# Minibinder design against metallo-beta-lactamase domain-containing protein 1

The target, from unclassified Theionarchaea and possibly one domain of the protein: MQLSCLMDLKIFIIGDLLLEVSEEPDWSVYMKKMKYGGTGASTVTLLKGEKTLLVDTGFEREGDTTPINEEKNHEKLKWLLQQEGLTPQDVDYVFLTHLHRDHAGNFALFDNATFFMSAYEYERCHIPRSESVDDNDEIMEGVTVLYTQGHTKGHSSVKVHLEDTIVVAGDVIVSLTYFLKGTFWCYNQDYYSDEASEQSVKKIIDSADYIIPGHGSIFKVK

The starting 92-residue minibinder: MSFNEEEYDVDNVEGVAESLAKAVVEAGKINKNKKVIKALMKALEKMDEEGMERFIDIMLELKEKGADHFKEIIKTKEDVRLLILFLKLLNE

This is the structural model for those sequences.
Amino acid sequence: MQLSCLMDLKIFIIGDLLLEVSEEPDWSVYMKKMKYGGTGASTVTLLKGEKTLLVDTGFEREGDTTPINEEKNHEKLKWLLQQEGLTPQDVDYVFLTHLHRDHAGNFALFDNATFFMSAYEYERCHIPRSESVDDNDEIMEGVTVLYTQGHTKGHSSVKVHLEDTIVVAGDVIVSLTYFLKGTFWCYNQDYYSDEASEQSVKKIIDSADYIIPGHGSIFKVK
Amino acid sequence: MSFNEEEYDVDNVEGVAESLAKAVVEAGKINKNKKVIKALMKALEKMDEEGMERFIDIMLELKEKGADHFKEIIKTKEDVRLLILFLKLLNE
Repeated sequence: MQLSCLMDLKIFIIGDLLLEVSEEPDWSVYMKKMKYGGTGASTVTLLKGEKTLLVDTGFEREGDTTPINEEKNHEKLKWLLQQEGLTPQDVDYVFLTHLHRDHAGNFALFDNATFFMSAYEYERCHIPRSESVDDNDEIMEGVTVLYTQGHTKGHSSVKVHLEDTIVVAGDVIVSLTYFLKGTFWCYNQDYYSDEASEQSVKKIIDSADYIIPGHGSIFKVK
Repeated sequence: MSFNEEEYDVDNVEGVAESLAKAVVEAGKINKNKKVIKALMKALEKMDEEGMERFIDIMLELKEKGADHFKEIIKTKEDVRLLILFLKLLNE
């Protein structure tokens, strides 16, 4: 029996990019990223199956001039959970594609959850209740880990086996535009390599019917 | 054109600001974006928080207003030092 009938997937937050996406951003957009933040919150995906799983946690800044409002970020995510009849304590698992603040920044809200991440990110993680996972591990029925190095050395994704296969990609595929252009977000100091990113995108394409990008809505591979 | 940081007298802000502003703006135009961004990352790594904030503001103002506005953008000895550091790293 396939898990697709017994598991529900929702895109909880559709992430966005604050940078222009027509081609690689010019250098001044990088300086704008440094001053104002380069991205909104990450895309946050909710999976209700054997356990309640969140893939990334979002975390956005308010306005143009920092500071990032941690309390407002927590209240937003609490409100979204409430619309699904959930509290933060109802979240059993959080999978972190990587440890950047726009993906991991709401971690403190989930004080009852186990946090999964790649072994490399785990070695750098200070989040309580963290566990490392390996490539191809099944973290719950129908959900497997996919190592997708590039954006960071420890970047990983999850593959969700519903009627179709959906990959929640993270920032190795930041948006549909980057996917179609065959280019990568390489403006983080811990960017690993274009070569690894290319291999990771091929790995995703080979297994996915749909992709949920790091900062955007779901799209079909073909 | 090679970059020679010694051509810029940090102690003479008014004397070097125009040529420095023009050099920064031109370097951003003639180099590939990835190269410029890599140099910006390296420069920021060498700065404290106050220096980073000032450098970011200078670079954004130069991009928005252009080099002709150098007097209102490049004001202090430290401003000159920050821009020299960036150009040095860009040309390594």

## The site

In the starting design, binder helices 2 and 3 lay against a short target helix presenting Trp27, Tyr30, Met31 and Met34. The target's Asp26 and Lys35 flanked this hydrophobic face, and its Cys186, Tyr187, Gln189 and Asp194 lay to one side.

All structures and outcomes here were computed, and no affinity was measured. Each mutant was built on and compared with the baseline, the best design up to that point.

## The acidic edges: Asp26 and Asp194

The binder bearing Lys63Glu was predicted to engage the target less tightly than the baseline. In helix 3, Lys63 had formed a salt bridge with the target's Asp26 and packed against Trp27 and Ser28. The mutant could not be placed reliably, but glutamate would presumably turn that attraction into repulsion.

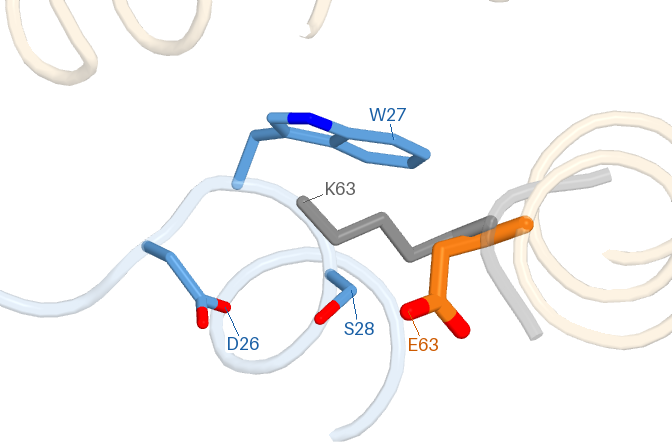
Lys63Glu beside target Asp26, Trp27 and Ser28, with the old side chain gray, the new one orange and target residues blue. Only one of the repeated predictions is pictured each time, with dashes for its possible hydrogen bonds; some don't hold up in repeat predictions, and the text doesn't count them.

With Lys34Arg in helix 2, predicted affinity roughly matched the baseline. Arginine kept both the lysine's packing on target Cys186 and its salt bridge with Asp194, as expected of another long, positive side chain. The binder's Met41 also reached target Asn188, to no evident benefit.

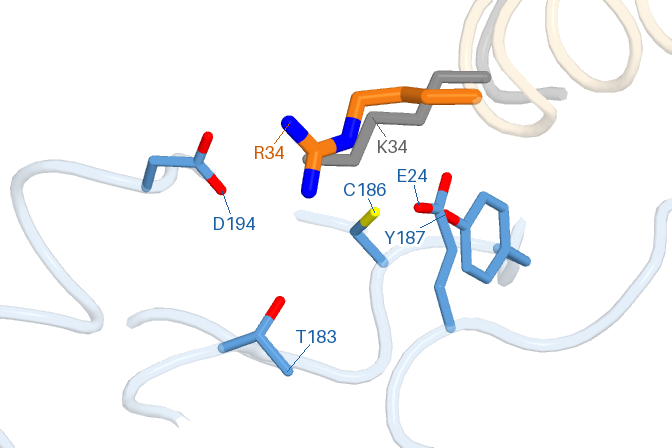
Lys34Arg with target Glu24, Cys186, Tyr187 and Asp194.

Given Lys63Met, the model expected diminished binding. Methionine offers a similar nonpolar reach but cannot pair with target Asp26, and no dependable complex emerged. Together with the glutamate result, this suggested that the positive charge mattered in its own right.

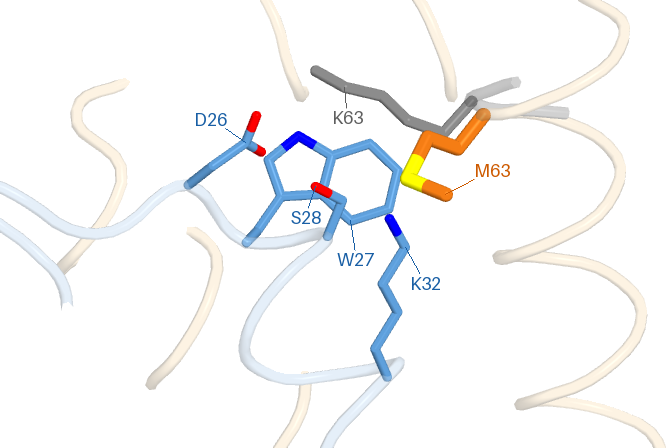
Lys63Met near target Asp26, Trp27, Ser28 and Lys32.

## The hydrophobic face: Trp27 to Met34

Swapped into the baseline, Gly28Asp/Leu40Tyr severely impaired predicted binding. Binder Gly28, in helix 1, had only grazed target Trp27, while Leu40, in helix 2, had nestled among Trp27, Tyr30 and Met31. The mutant's position was unresolved. A charge beside the tryptophan or a bulky ring in the leucine's space could each have been responsible.

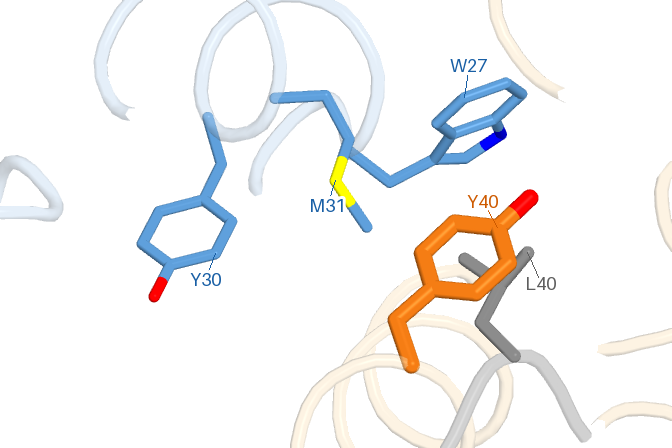
Leu40Tyr, one of the paired substitutions, with target Trp27, Tyr30 and Met31.

The Met41Leu mutant was predicted to hold the target less tightly than the baseline. From helix 2, Met41 had rested on target Tyr30 and Gln189. Leucine is also hydrophobic, but its shorter, branched shape may have fitted less well, although the model was too uncertain to show this.

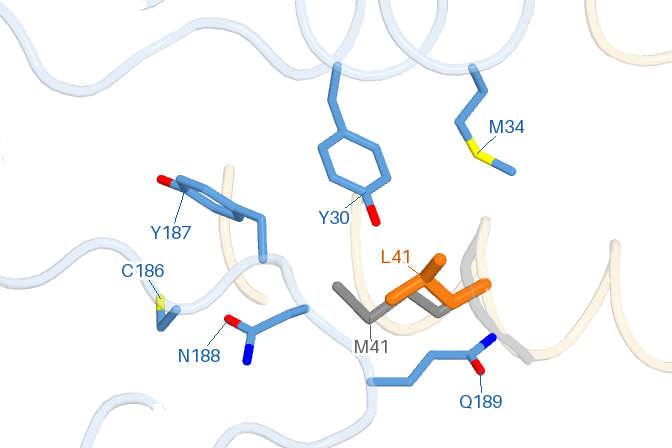
Met41Leu among target Tyr30, Met34, Tyr187 and Gln189.

For Leu60Phe, computed affinity decreased. Leu60, in helix 3, had packed against target Met31 and Lys35, and its replacement left no trustworthy arrangement. Hydrophobicity alone was apparently insufficient, perhaps because a rigid ring did not suit the space.

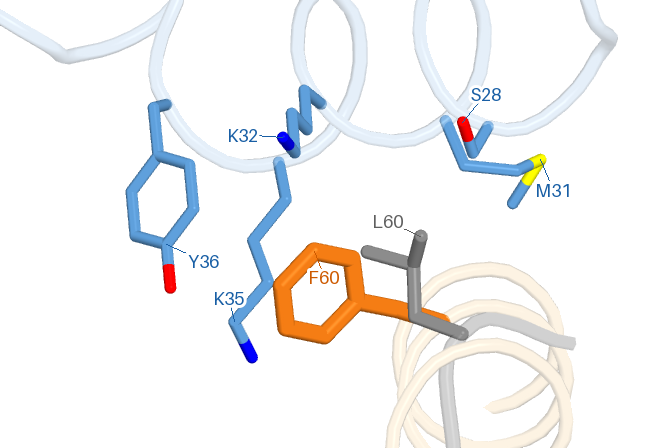
Leu60Phe near target Met31, Lys32, Lys35 and Tyr36.

Given Asn31Leu/Lys63Glu, expected binding was diminished. The binder's Asn31 sat in a loop without lasting target contact, whereas Lys63 had paired with target Asp26. The complex was again ill defined. The charge reversal had been unfavorable alone, and the added leucine did not rescue it.

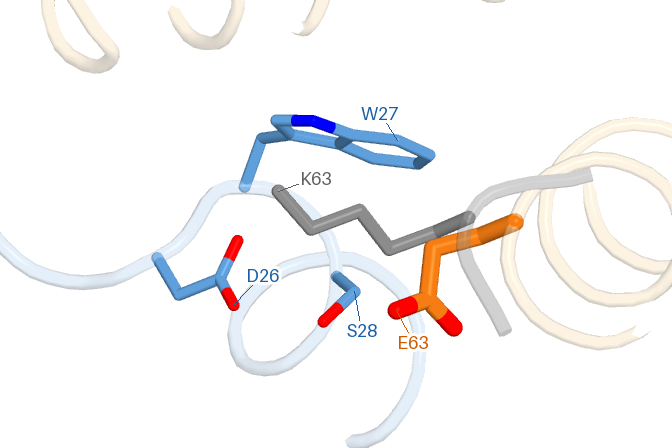
Lys63Glu, from the Asn31Leu/Lys63Glu mutant, with target Asp26, Trp27 and Ser28.

Introducing Val36Ser/Glu45Met in helix 2 impaired modelled binding. Val36 had leaned on target Trp27, and Glu45 had just brushed Gln189. Serine would offer the tryptophan less nonpolar surface, but with two substitutions and no reliable structure, the cause remained open.

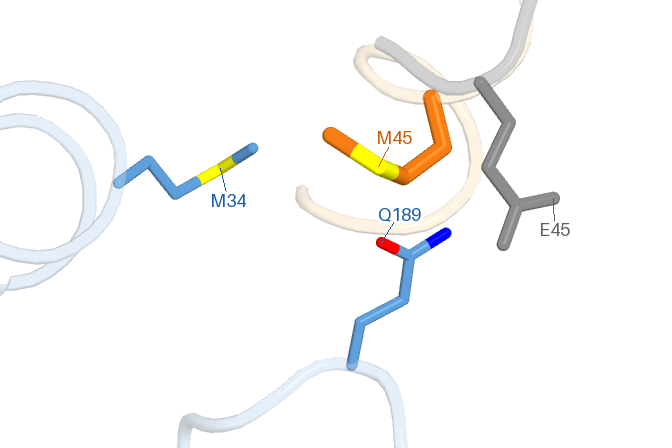
Glu45Met, one of the paired substitutions, near target Met34 and Gln189.

The binder carrying Ile56Lys/Leu60Met was predicted to engage the target less tightly. Both helix 3 residues had covered target Met31 and Lys35, with Ile56 also reaching Met34. The new contacts could not be determined. A lysine among methionines and beside another lysine was a plausible liability, though the change at 60 may have contributed.

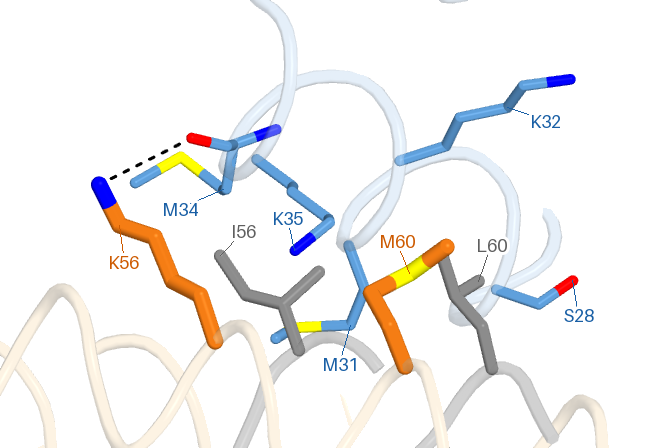
Ile56Lys and Leu60Met with target Met31, Lys32, Met34 and Lys35.

## The ends of binder helices 2 and 3

With Lys34Asn, predicted affinity stayed about level with the baseline. The short, neutral asparagine gave up both the packing on target Cys186 and the salt bridge with Asp194, and found no steady replacement. Since lysine, arginine and asparagine fared alike, these contacts seemed to contribute little.

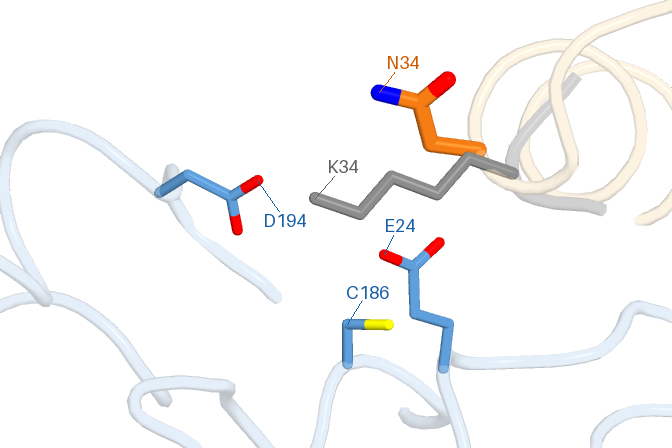
Lys34Asn near target Glu24, Cys186 and Asp194.

Given Leu60Val/Lys63Arg, the model expected greatly diminished binding and could not settle on a pose. Valine would shorten the reach toward target Met31 and Lys35 and is less suited to a helix. Arginine kept the charge facing Asp26, but its bulkier tip may have fitted poorly beside Trp27. Neither substitution was tested alone.

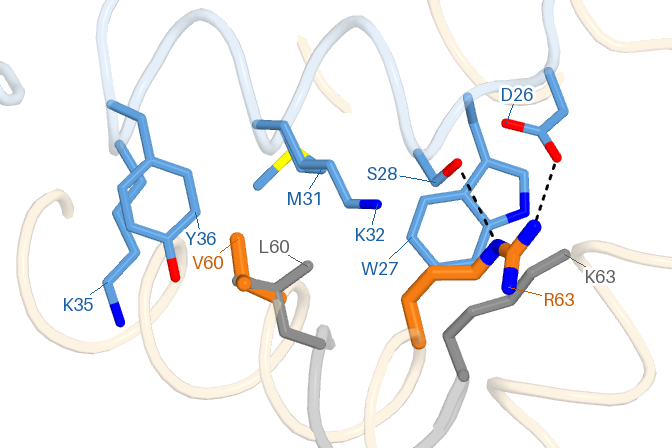
Leu60Val and Lys63Arg with target Asp26, Trp27, Met31 and Lys35.

Swapping in Leu44Val weakened predicted binding. Leu44, in helix 2, had spanned target Tyr30 and Met34. The mutant was not convincingly docked, but the smaller valine probably fell short of those side chains.

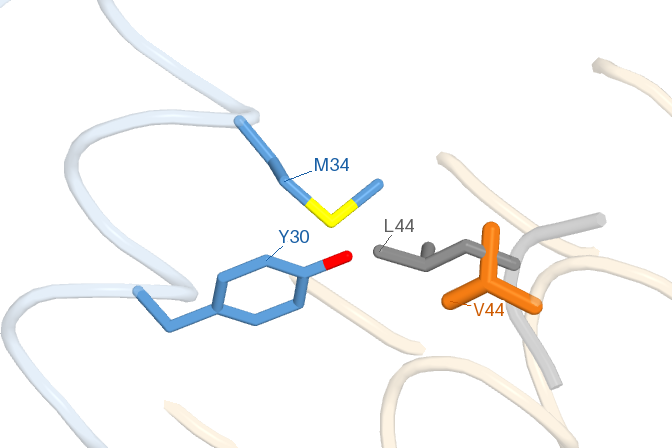
Leu44Val beside target Tyr30 and Met34.

## Binder helix 1, helix 3 and their neighbors

The binder bearing Gly28Ala/Glu49Ala was predicted to engage the target more tightly, and it became the baseline. Ala28 packed on target Trp27, which glycine had hardly reached. Glu49, at the start of helix 3, had made no stable contact. Ala49 settled against the target's Phe179, Leu180 and Phe219 and formed a backbone-to-backbone hydrogen bond with Lys220. A small nonpolar residue plausibly allowed a close approach that a carboxylate did not, though the two substitutions were not separated.

The binder also shifted. Its Ile37, Leu44 and Asp48 gained packing on target Glu24, Met31 and Lys222, respectively. Ile37 left target Tyr187, Leu40 left Tyr30, and Lys34 lost its salt bridge with Asp194, consistent with that bridge being dispensable.

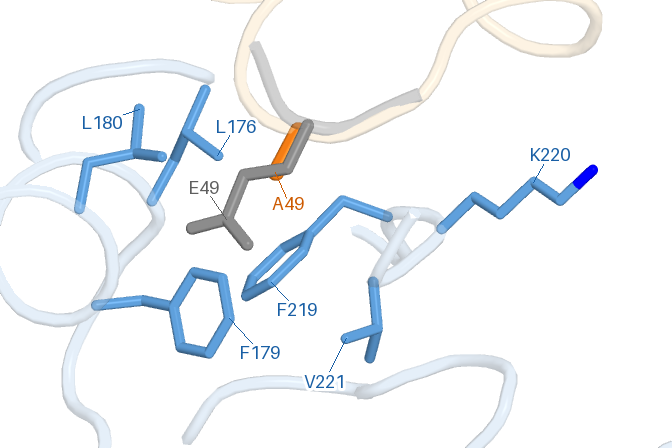
Glu49Ala with target Phe179, Leu180, Phe219 and Lys220, the old binder laid onto the new pose.

For Met52Trp/Glu53Asp in helix 3, computed affinity fell far below the new baseline. Met52 had packed on target Leu176 and Phe219, whereas tryptophan lay against Met34 instead. Asp53 kept the salt bridge with target Lys35 but lost the glutamate's packing on Lys35 and Leu180. The binder's Ala49 also lost Leu180 and Phe219. The large ring, the shorter acid or both seemed to have loosened the hold on this hydrophobic patch.

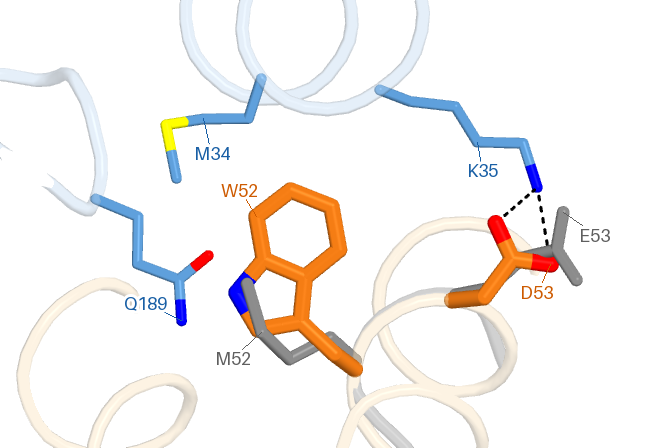
Met52Trp and Glu53Asp with target Met34, Lys35 and Gln189, the old binder laid onto the new pose.

Given Met41Phe/Leu60Asn, expected binding was sharply diminished. In the baseline, Met41 had touched target Tyr30 and Met34, while Leu60 had lain on Ser28, Met31 and Lys32. No credible complex resulted. Phenylalanine may have crowded the first site, and polar asparagine may have covered the second poorly.

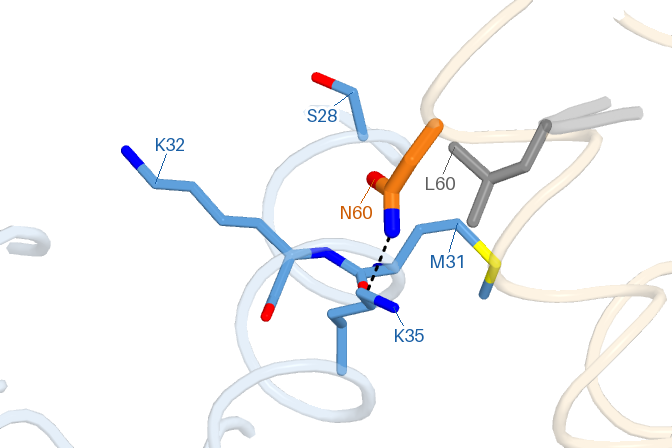
Leu60Asn, one of the paired substitutions, with target Ser28, Met31, Lys32 and Lys35.

Placed in the baseline, Met41Leu/Ala49Glu strongly impaired predicted binding and left the pose uncertain. Restoring glutamate put a charge where alanine had met target Phe179, Leu180 and Phe219. However, Met41 had been packing on target Tyr30 and Met34, and Met41Leu alone had been unfavorable in the starting design, so the loss could not be assigned to position 49 alone.

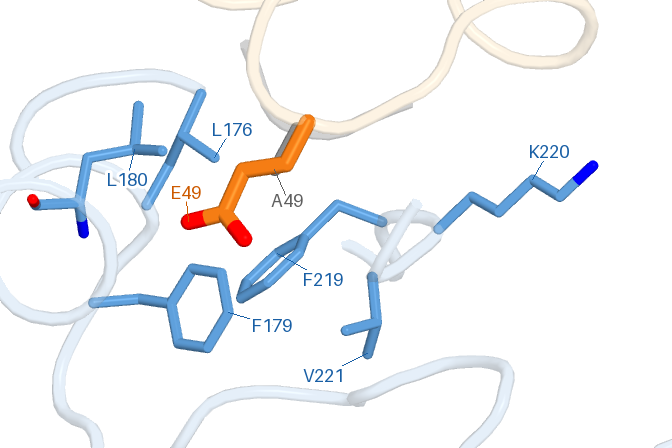
Ala49Glu with target Phe179, Leu180, Phe219 and Lys220, the mutant laid onto the earlier design's pose.

The binder bearing Met52Leu was predicted to engage the target much more tightly, and it became the baseline. Leucine kept methionine's partners, target Leu176 and Phe219. Elsewhere, binder Leu40 gained target Met34, Met59 gained Met31, and Glu45 formed a backbone hydrogen bond to Lys220. Binder Asn33 lost its hydrogen bond to the target's Pro25 backbone, Ile37 left Glu24, and Leu40 left Trp27. These exchanges did not clearly explain so large a gain. The compact, less flexible leucine may simply have fitted the patch better.

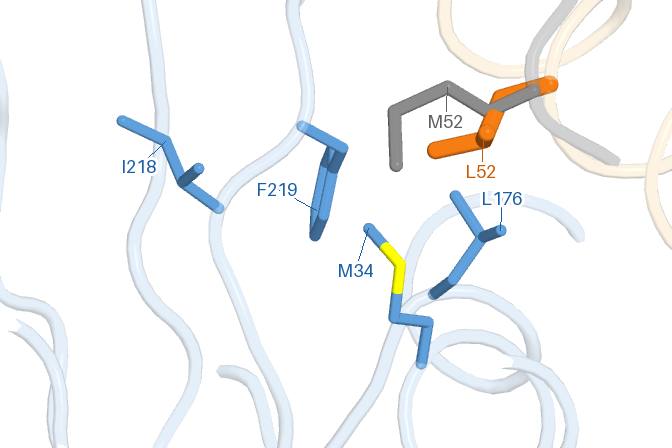
Met52Leu among target Met34, Leu176, Ile218 and Phe219.

## The whole interface

The best design overall carried Gly28Ala/Glu49Ala/Met52Leu. Its interface was modelled with confidence, and its predicted binding was far stronger than that of the starting design.

Its sequence: MSFNEEEYDVDNVEGVAESLAKAVVEAAKINKNKKVIKALMKALEKMDAEGLERFIDIMLELKEKGADHFKEIIKTKEDVRLLILFLKLLNE

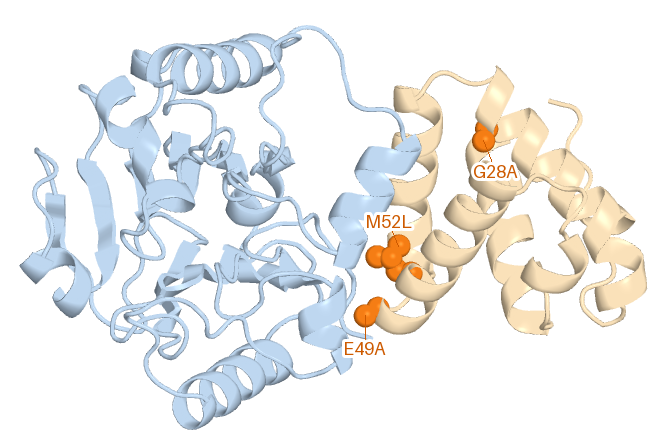
The final complex, with the target pale blue, the binder pale orange and the side chains that differ from the start as orange spheres.

## What the target wants

The predictions favored a binder covering two hydrophobic areas. On the target's Leu176, Phe179, Leu180 and Phe219, they preferred leucine at binder position 52 and a small nonpolar residue at 49, close enough for a backbone hydrogen bond with target Lys220. Across the target's Trp27, Tyr30, Met31 and Met34, the best design used Ala28, Val36, Ile37, Leu40, Ile56 and Met59, although the two alanines were only ever introduced together. Single substitutions in the starting design also supported keeping the binder's Met41, Leu44 and Leu60.

At the rim, the predictions favored binder Lys63 opposite target Asp26. The best design also kept Glu53 and Asp57 against target Lys35, while binder position 34 tolerated each residue tried. The changes to avoid were removing the positive charge at 63, shortening Leu44 and enlarging Leu60. With less certainty, because most came in pairs, the predictions also disfavored aromatic rings at 40, 41 or 52 and polar or charged side chains facing either hydrophobic area.